# Side-chain swaps in an antibody Fv against a cupin domain protein

The site on this cupin domain protein from Coriobacteriia posed a mixed chemical problem. Its strands offered backbone groups, small polar side chains and hydrophobic patches, while its loops carried several arginines and acidic residues. A binder had to cover the nonpolar surface while finding partners for the polar groups it shielded from water.

Target sequence: MGLRNLPTDVARTLTSLIDDAEPGRISSCSLTRLSDACQITLLSFAAGESVSDEEYPADTMYYLLEGCASITFAQEGRAPVPLAAGEVFLVPAGVRHAVEPAGAIKLLQLSL

Starting Fv: VH: QITLKESGPTLVKPTQTLTLTCTFSGFSLSTSYTLVSWIRQPPGKALEWLASIDYNRYIDYNPSLKSRLTVTKDTSKNQVVLTMTNMDPVDTATYYCAREDSEGRFYWGQGTLVTVSS VL: DIQMTQSPSSLSTSVGDRVTITCRASQDIFDNLAWYQQKPGKAPKLLIYDATSLDSGVASRFSGSGSGTDFTFTISSLQPEDVATYFCQQYYIDTLTFGQGTKLEIK

Predicted complex (target, then binder):
Amino acid sequence: MGLRNLPTDVARTLTSLIDDAEPGRISSCSLTRLSDACQITLLSFAAGESVSDEEYPADTMYYLLEGCASITFAQEGRAPVPLAAGEVFLVPAGVRHAVEPAGAIKLLQLSL
Amino acid sequence: QITLKESGPTLVKPTQTLTLTCTFSGFSLSTSYTLVSWIRQPPGKALEWLASIDYNRYIDYNPSLKSRLTVTKDTSKNQVVLTMTNMDPVDTATYYCAREDSEGRFYWGQGTLVTVSS
Amino acid sequence: DIQMTQSPSSLSTSVGDRVTITCRASQDIFDNLAWYQQKPGKAPKLLIYDATSLDSGVASRFSGSGSGTDFTFTISSLQPEDVATYFCQQYYIDTLTFGQGTKLEIK
């Protein structure tokens, strides 16, 4: 079990490990295997793309690398949480939510 | 042994909606971390990726087809379902589901040929 | 998207010959490269994953090498049952892309 798809010779930014997604798409690159206890995924959202109605069996951390986004919740009356570059937010296991970017973003998603 | 099987209509008329089901045996979608992909191959042509859905229900679609595709996961039936609207004769192909295992290997179902014609 | 450029598009050679097929990725994909064999009317069969790892039950005459952008698939001694189309696939990003294939025939 171990990390994959990371440089071992010359340091690179996480954002350089995934290209901007093409229009109409979200691209992802896993830094782990599905067999690992921790799932780490690097994501790139094209402008206008979002994920909605997410509910994970594990605690999920979102670390925004580029751009701006909001985390919104299915729970009535719960205010959206803005997320700027360099910020993190934890969504506990079982909490239904959406990730709603303001334009193109890149983020790191970690589920444990 | 884990297996995948595609099922659905083999003949569809132009403009109709295609619904294909990938059924898994030998493991549970509700308790397993896996990536499931839909891929098609027109007769005599290269493979084309359509969509993927991961264990988190996160979905990515081929952008050239995104407006026509929907993928859902039904864990109670151990199935992943592909819906493709407004079928055209150029969509005639063998449709495969495939899954990524815990080591990053992709394993494929047998495929189902879908013919789109009047 | 990551483009996969595969060569040659076809190859005709003799039983016992060494066969070499190449794929080039349009960007660094580390070792996220698989090689498949596909016979007419059949689903693709995985031969090699992670660029160099032989799948379970695959004959040892098949091998893969390379990393980054340049990858090579080799059959050390061609057998009659190896007549098929071979193609590479990248899975570095979940937008999967495939080489166009190499049709392998025996003279």
């Amino acid at each position: 079990m171990g990390l994959r798809n990371l440089p071992t010779d010359v340091a690179r930014t996480l954002t350089s490990l995934i290209d901007d997604a093409e229009p109409g798409r979200i691209s992802s690159c896993s830094l782990t295997r599905l067999s690992d206890a921790c799932q780490i995924t690097l994501l790139s959202f094209a402008a206008g793309e979002s994920v909605s109605d997410e509910e994970y069996p594990a605690d999920t951390m979102y670390y925004l690398l580029e751009g701006c986004a909001s985390i919104t919740f299915a729970q009535e009356g719960r205010a959206p949480v803005p997320l700027a570059a360099g910020e993190v937010f934890l969504v506990p296991a079982g909490v239904r939510h959406a990730v709603e970017p303001a334009g193109a973003i890149k983020l790191l998603q970690l589920s444990l | 042994q884990i297996t995948l099987k595609e099922s659905g209509p083999t003949l569809v008329k132009p403009t109709q909606t295609l619904t294909l089901t990938c059924t898994f045996s030998g493991f549970s979608l509700s308790t397993s971390y896996t990536l499931v992909s839909w891929i098609r191959q027109p007769p005599g042509k290269a493979l084309e990726w359509l969509a993927s859905i991961d264990y988190n229900r996160y979905i990515d679609y081929n952008p050239s087809l995104k407006s026509r595709l929907t993928v859902t996961k039904d864990t109670s039936k151990n199935q992943v379902v592909l819906t493709m609207t407004n079928m055209d004769p150029v969509d005639t192909a063998t449709y495969y589901c495939a899954r990524e295992d815990s080591e990053g290997r992709f394993y494929w179902g047998q495929g189902t040929l879908v013919t789109v014609s009047s | 998207d990551i483009q996969m450029t595969q060569s040659p598009s076809s190859l005709s050679t003799s039983v016992g010959d060494r066969v070499t097929i190449t794929c080039r990725a349009s960007q660094d994909i580390f070792d996220n490269l698989a090689w498949y064999q596909q016979k007419p009317g059949k689903a693709p069969k995985l031969l090699i994953y992670d660029a160099t790892s032989l799948d379970s039950g695959v004959a040892s005459r098949f091998s893969g090498s390379g990393s980054g952008t340049d990858f090579t698939f080799t059959i050390s001694s061609l057998q009659p049952e190896d007549v098929a189309t071979y193609f590479c696939q990248q899975y570095y990003i979940d937008t999967l892309t495939f080489g166009q294939g190499t049709k392998l025939e025996i003279k």

Structures and outcomes alike were computed, with a model's assessment of the interface settling each verdict in place of an experiment. Binder residues are labelled heavy or light, and numbering runs sequentially along each chain rather than by an antibody scheme. Each trial was compared with the template, meaning the best design up to that point.

In the starting model, CDR-L3 lay against the target strand around S28, and acidic residues of CDR-L1 and CDR-L2 paired with target R4 and R33. CDR-H3 met the target loop from R33 to S35, while CDR-H2 reached target R25, Q39, L43, V51 and Y56.

## Trial 1: heavy N56P

Heavy N56P, in CDR-H2, was predicted to bind better than the starting design. The asparagine had rested against target Y56, and the proline did the same. Elsewhere, light D94 gained a salt bridge with target R25. Proline presents a nonpolar ring that suits an aromatic neighbor, and it also restricts the loop backbone, so either property may have helped. The swap was carried into the template.

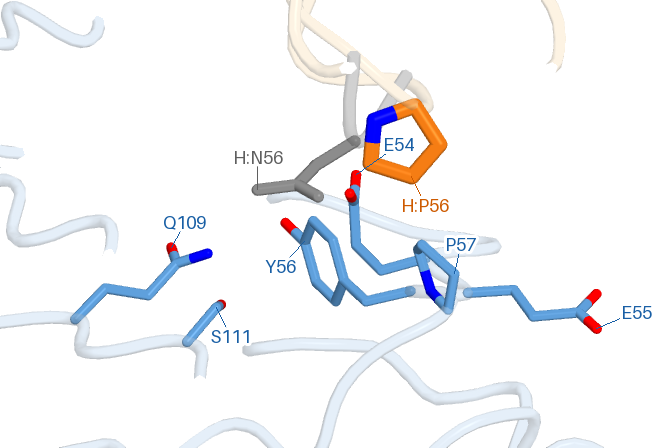
Heavy N56P near target E54, E55, Y56 and P57, with the old side chain in gray, the new one in orange and target residues in blue. Throughout, dashed lines are the polar contacts of just the one model drawn; some don't hold up in repeat predictions, and the text doesn't count them.

## Trial 2: heavy P56K and heavy R57K

Together, heavy P56K and heavy R57K were predicted to be tolerated, with no clear gain. Heavy K56 kept the contact with target Y56 and added a hydrogen bond to target T41, while neither arginine nor lysine at heavy position 57 held a steady contact. The salt bridge from light D94 to target R25 disappeared. Gains and losses may have offset each other, though the two swaps could not be judged separately. The template kept heavy P56 and R57.

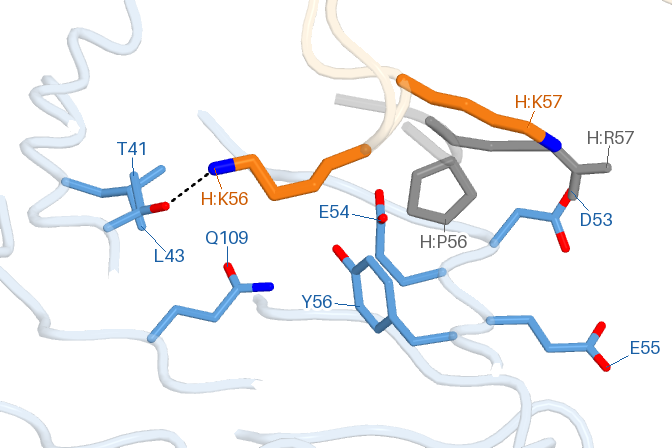
Heavy P56K and R57K, shown with target T41, L43, E54 and Y56.

## Trial 3: heavy D54L

The calculation favored heavy D54L, also in CDR-H2. The aspartate had no lasting partner on the target, and the leucine only grazed target S28, so direct contacts explained little. One plausible reading was that an unpaired carboxylate was costly to shield from water at this spot, whereas leucine carried no such penalty. Heavy L54 joined P56 in the template.

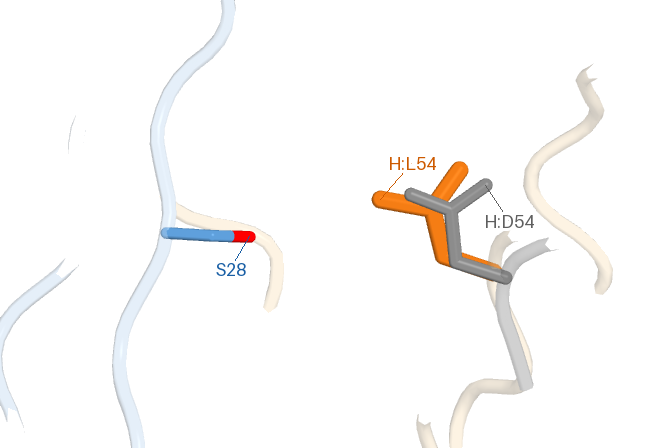
Heavy D54L beside target S28.

## Trial 4: heavy Y55G

With heavy Y55G, the Fv was expected to be a weaker binder. Although this CDR-H2 tyrosine had touched target Q39 in the starting model, it had no steady target contact in the template, and the glycine had none either. Light D94 lost its salt bridge with target R25, but the same loss had brought no net penalty in trial 2. Glycine may instead have loosened the loop between heavy L54 and P56. The tyrosine stayed.

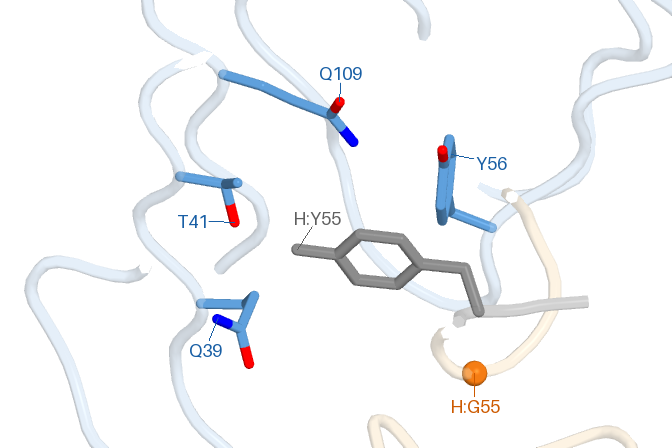
Heavy Y55G, shown with target Q39, T41, Y56 and Q109.

## Trial 5: heavy T34Y and heavy E103R

Heavy T34Y in CDR-H1 and heavy E103R in CDR-H3 left predicted binding about the same. Threonine and tyrosine at heavy position 34 both made only glancing contact with target L34. Heavy position 103 hydrogen-bonded to target R33 through its backbone before and after the swap, which probably explained why a charge reversal could be accommodated near an arginine. Neither swap was kept.

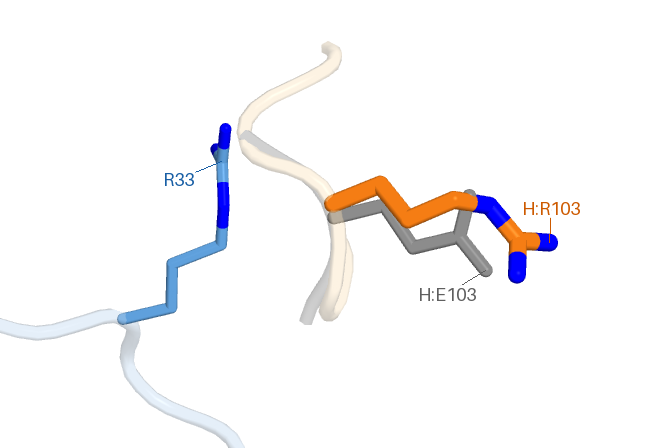
Heavy E103R next to target R33.

## Trial 6: heavy Y58F

Heavy Y58F, in CDR-H2, was neither favored nor disfavored by the calculation. The tyrosine had hydrogen-bonded to the backbone of target I26 and lain against target I26 and V51. Phenylalanine, lacking the hydroxyl, lost that bond but kept both nonpolar contacts and added target L43. The ring therefore seemed to matter more than the hydroxyl on this hydrophobic patch. The template was unchanged.

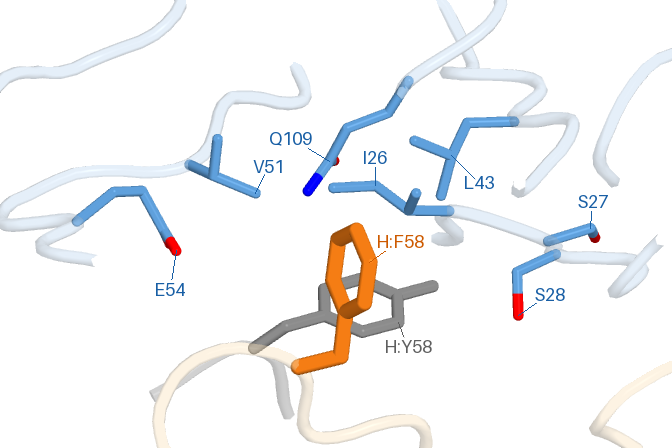
Heavy Y58F among target I26, S27, S28, L43 and V51.

## Trial 7: light D94S and light T95S

The CDR-L3 pair light D94S and light T95S was predicted to bind far better. Light S94 kept the aspartate's hydrogen bonds to the backbone of target S28 and still sat against that residue, but it gave up the bond to the S28 side chain and the salt bridge with target R25. Light T95 had hydrogen-bonded to target R25 and pressed against it, whereas S95 only brushed it.

The heavy chain's contacts shifted too. Heavy R57 came to lie against target V51 and E54 and hydrogen-bonded to target Y62. Heavy Y58 left target I26, and heavy K66 lost its hydrogen bond to the target G24 backbone and its salt bridge with target E49. Smaller side chains in CDR-L3 may have let the Fv settle differently and engage more of CDR-H2, although neither swap could be credited alone. Both entered the template.

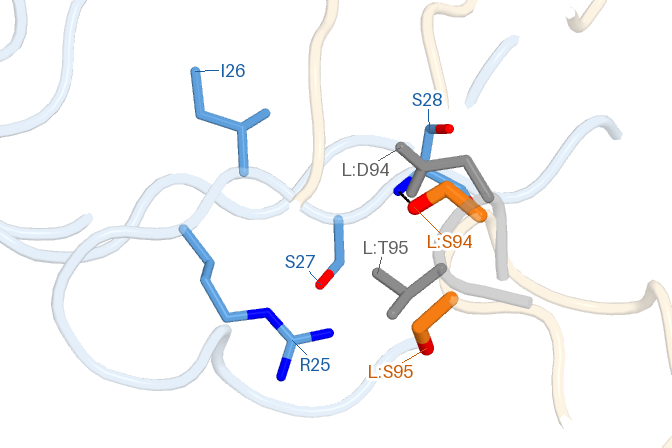
Light D94S and T95S along target R25, I26, S27 and S28.

## Trial 8: heavy D101K

Heavy D101K, in CDR-H3, was disfavored by the calculation. The aspartate had been in marginal contact with target L34, and the lysine found no stable partner. The larger changes lay in CDR-H2, where heavy R57 lost target V51, E54 and Y62. In exchange, heavy Y55 met target Y56, and heavy Y58 touched target I26 and hydrogen-bonded to target Y56. The charge reversal seemed to act indirectly, perhaps by altering how the loops were seated, and it was not kept.

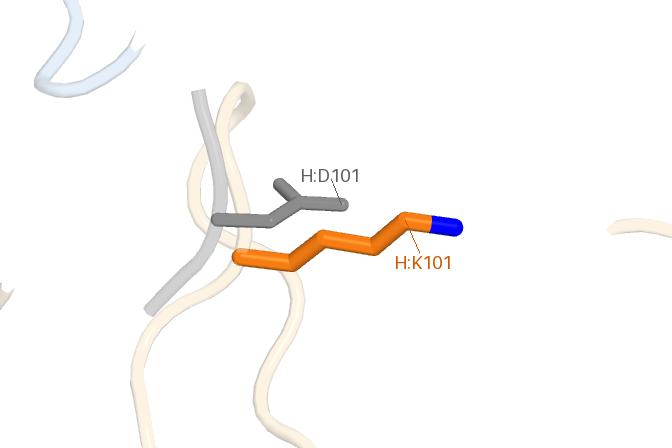
Heavy D101K, with no target residue close enough to be drawn.

## Trial 9: heavy E103D and light S95L

Combining heavy E103D with light S95L was predicted to be severely damaging. Heavy D103 retained the backbone hydrogen bond to target R33, while light L95 pressed against target R25, which the serine had scarcely reached. Heavy Y61 lost its backbone hydrogen bond to that arginine. Heavy K66 regained its bonds to target G24 and E49, and the heavy S102 backbone bonded to target S35, but these additions did not rescue the design.

Leucine may have crowded target R25, though this trial alone could not separate the two swaps. The template stood.

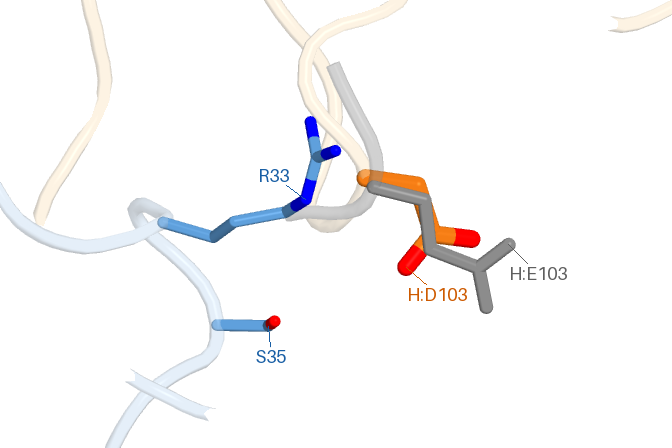
Heavy E103D, shown with target R33 and S35.

## Trial 10: heavy S32N

Heavy S32N, in CDR-H1, was predicted to be tolerated. The serine had only skimmed target D36, and the asparagine made no persistent contact. So faint an interaction apparently contributed little, and with no gain from the swap, the template kept its serine.

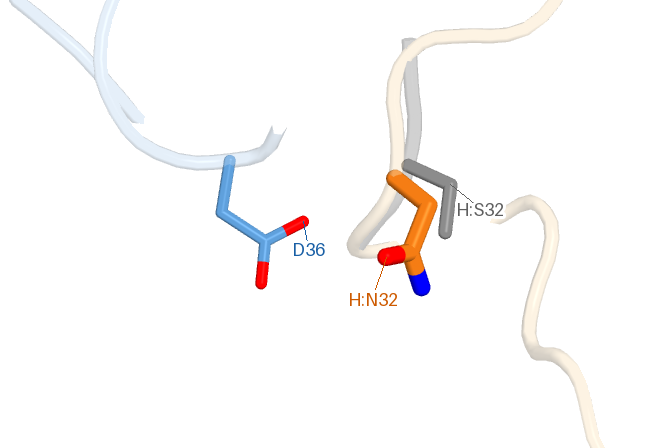
Heavy S32N near target D36.

## Trial 11: heavy T31N

The neighboring swap, heavy T31N, was expected to bind about as well as the template. Threonine and asparagine each made only a fleeting contact with target D36. As in the previous trial, this suggested that this stretch of CDR-H1 lay at the rim of the interface, where one small polar residue could stand in for another. The swap was not carried forward.

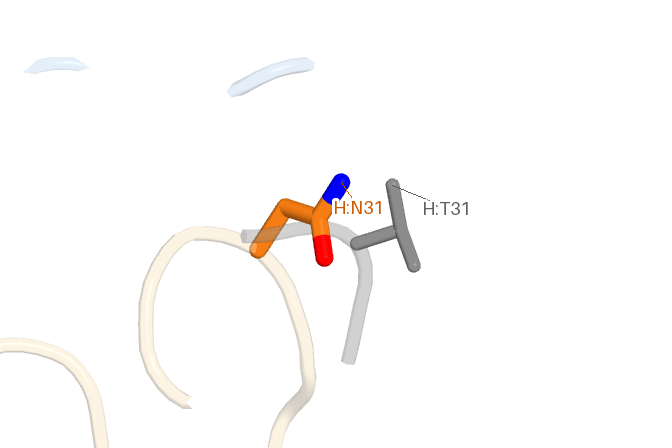
Heavy T31N, with no target residue within drawing range.

## Trial 12: heavy D60G and light D28A

The calculation strongly disfavored heavy D60G paired with light D28A. In the template, heavy D60 in CDR-H2 formed a salt bridge with target R25 and lay against target I26, while light D28 in CDR-L1 paired with target R12. After the swaps, the model could not place the Fv reliably on the target, so no new contacts could be read. Two carboxylates that had faced arginines were removed at once, and glycine may also have made CDR-H2 more flexible. Either swap or both could have been responsible, and neither was kept.

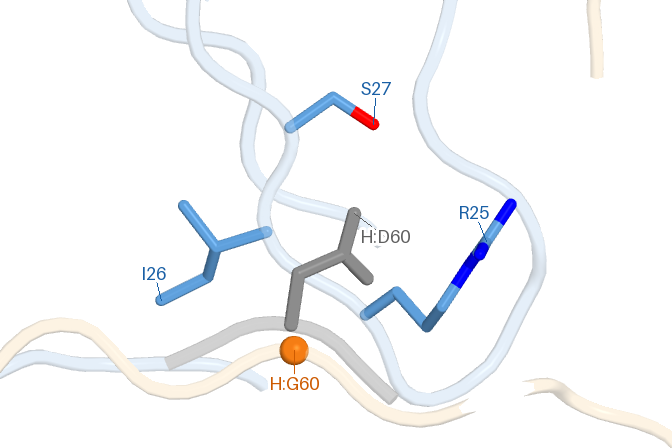
Heavy D60G, shown with target R25, I26 and S27.

## Trial 13: light F30M

Light F30M, in CDR-L1, made little difference to predicted binding. The phenylalanine had covered target N5 and L6 and reached the helical target residue L17. Methionine kept N5 and L6 but lost L17. A flexible hydrophobic side chain thus appeared to serve about as well as the aromatic ring. The template retained light F30.

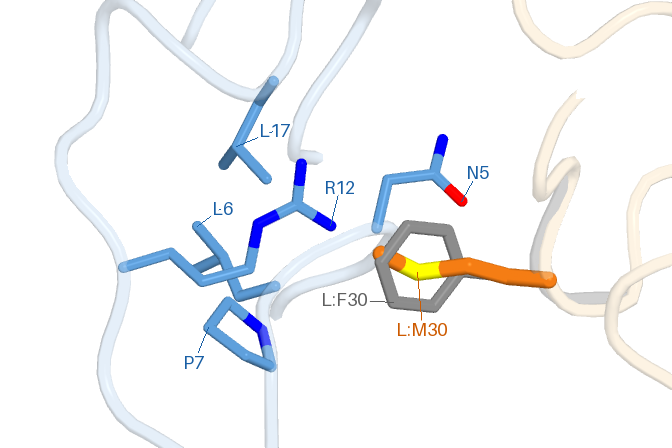
Light F30M among target N5, L6, P7, R12 and L17.

## Trial 14: light D28Q

The calculation was indifferent to light D28Q. The salt bridge with target R12 vanished, and the neutral glutamine formed no steady contact in its place. Salt bridges open to solvent often add little because water competes for both charges, which may have been the case here. The template did not change.

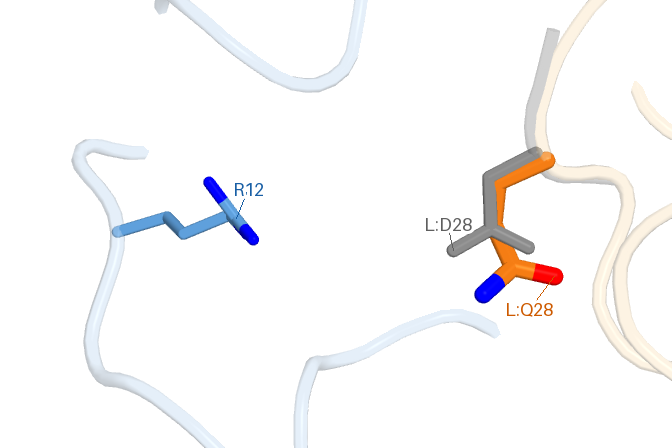
Light D28Q near target R12.

## Trial 15: light D28W

Light D28W was predicted to bind much like the template. Tryptophan also gave up the salt bridge with target R12 and found no lasting contact for its large ring, and it was not adopted. Since two very different replacements were tolerated here, heavy D60G became the likelier cause of the loss in trial 12, although neither swap from that trial was tested alone.

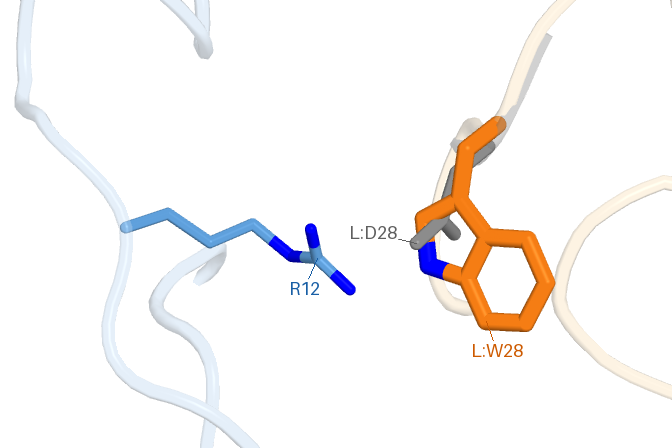
Light D28W near target R12.

## Trial 16: heavy E103D

On its own, heavy E103D was predicted to be tolerated. The backbone hydrogen bond to target R33 faded to a faint touch, while heavy K66 gained a hydrogen bond to the target G24 backbone. This neutral result pointed to light S95L as the main source of damage in trial 9, either alone or through its combination with heavy D103. The template kept heavy E103.

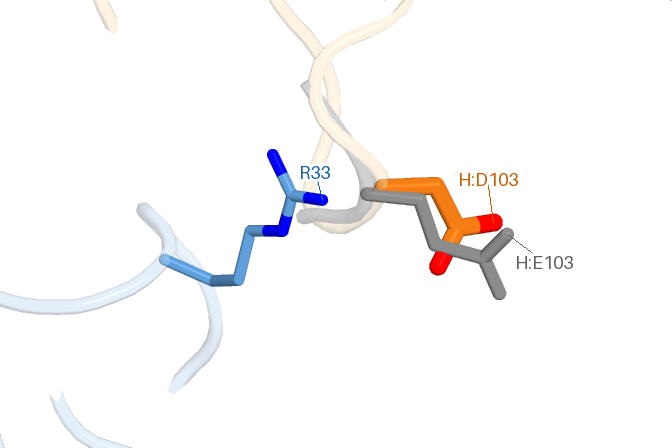
Heavy E103D next to target R33.

## The final template: heavy D54L and N56P, light D94S and T95S

The best design overall was the one from trial 7, which was expected to be a far stronger binder than the starting Fv. Its interface was modelled with confidence.

Final Fv: VH: QITLKESGPTLVKPTQTLTLTCTFSGFSLSTSYTLVSWIRQPPGKALEWLASILYPRYIDYNPSLKSRLTVTKDTSKNQVVLTMTNMDPVDTATYYCAREDSEGRFYWGQGTLVTVSS VL: DIQMTQSPSSLSTSVGDRVTITCRASQDIFDNLAWYQQKPGKAPKLLIYDATSLDSGVASRFSGSGSGTDFTFTISSLQPEDVATYFCQQYYISSLTFGQGTKLEIK

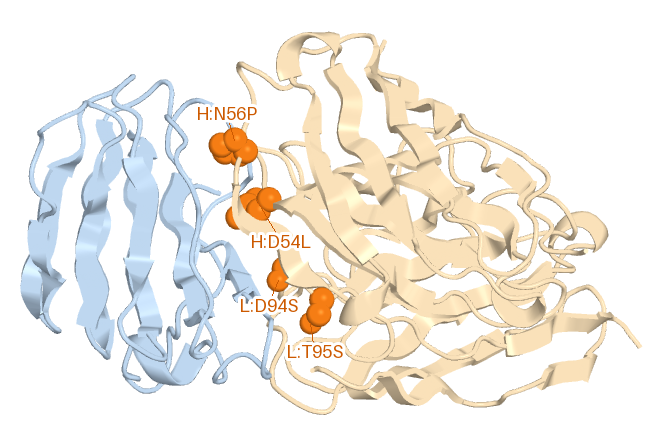
The whole final complex, with the target in pale blue, the binder in pale orange and the side chains that differ from the start as orange spheres.

## What the predictions favored against this target

At the target strand around S28, the predictions favored a CDR-L3 that bonded to the backbone and carried small side chains. Serines at light positions 94 and 95 together gave the largest gain, even at the cost of a salt bridge. Nearby, light Y92 lay against target N5 and C29 and hydrogen-bonded to the target L17 backbone.

In CDR-H2, the calculation preferred nonpolar residues at heavy positions 54 and 56, where leucine and proline ended up against target L34 and Y56, respectively. Either tyrosine or phenylalanine served at heavy position 58, over target L43 and V51. Heavy R57 reached target V51, E54 and Y62 and the backbones of target S52 and H97, although it was never swapped in that arrangement.

Acidic side chains met the target's arginines, but they did not appear equally valuable. Heavy D60, opposite target R25, was probably important, whereas the charge at light position 28 was dispensable. Light D31 paired with target R4, and light D50 with target R4 and R33, though neither was tested. Light position 30 accepted either of two hydrophobic residues, and heavy positions 31, 32, 34 and 103 tolerated change without benefit.

The predictions argued against glycine at heavy position 55 and lysine at heavy position 101, even though neither position held a firm target contact when swapped. Less directly, they also argued against glycine in place of heavy D60 and against a bulky side chain at light position 95, both beside target R25.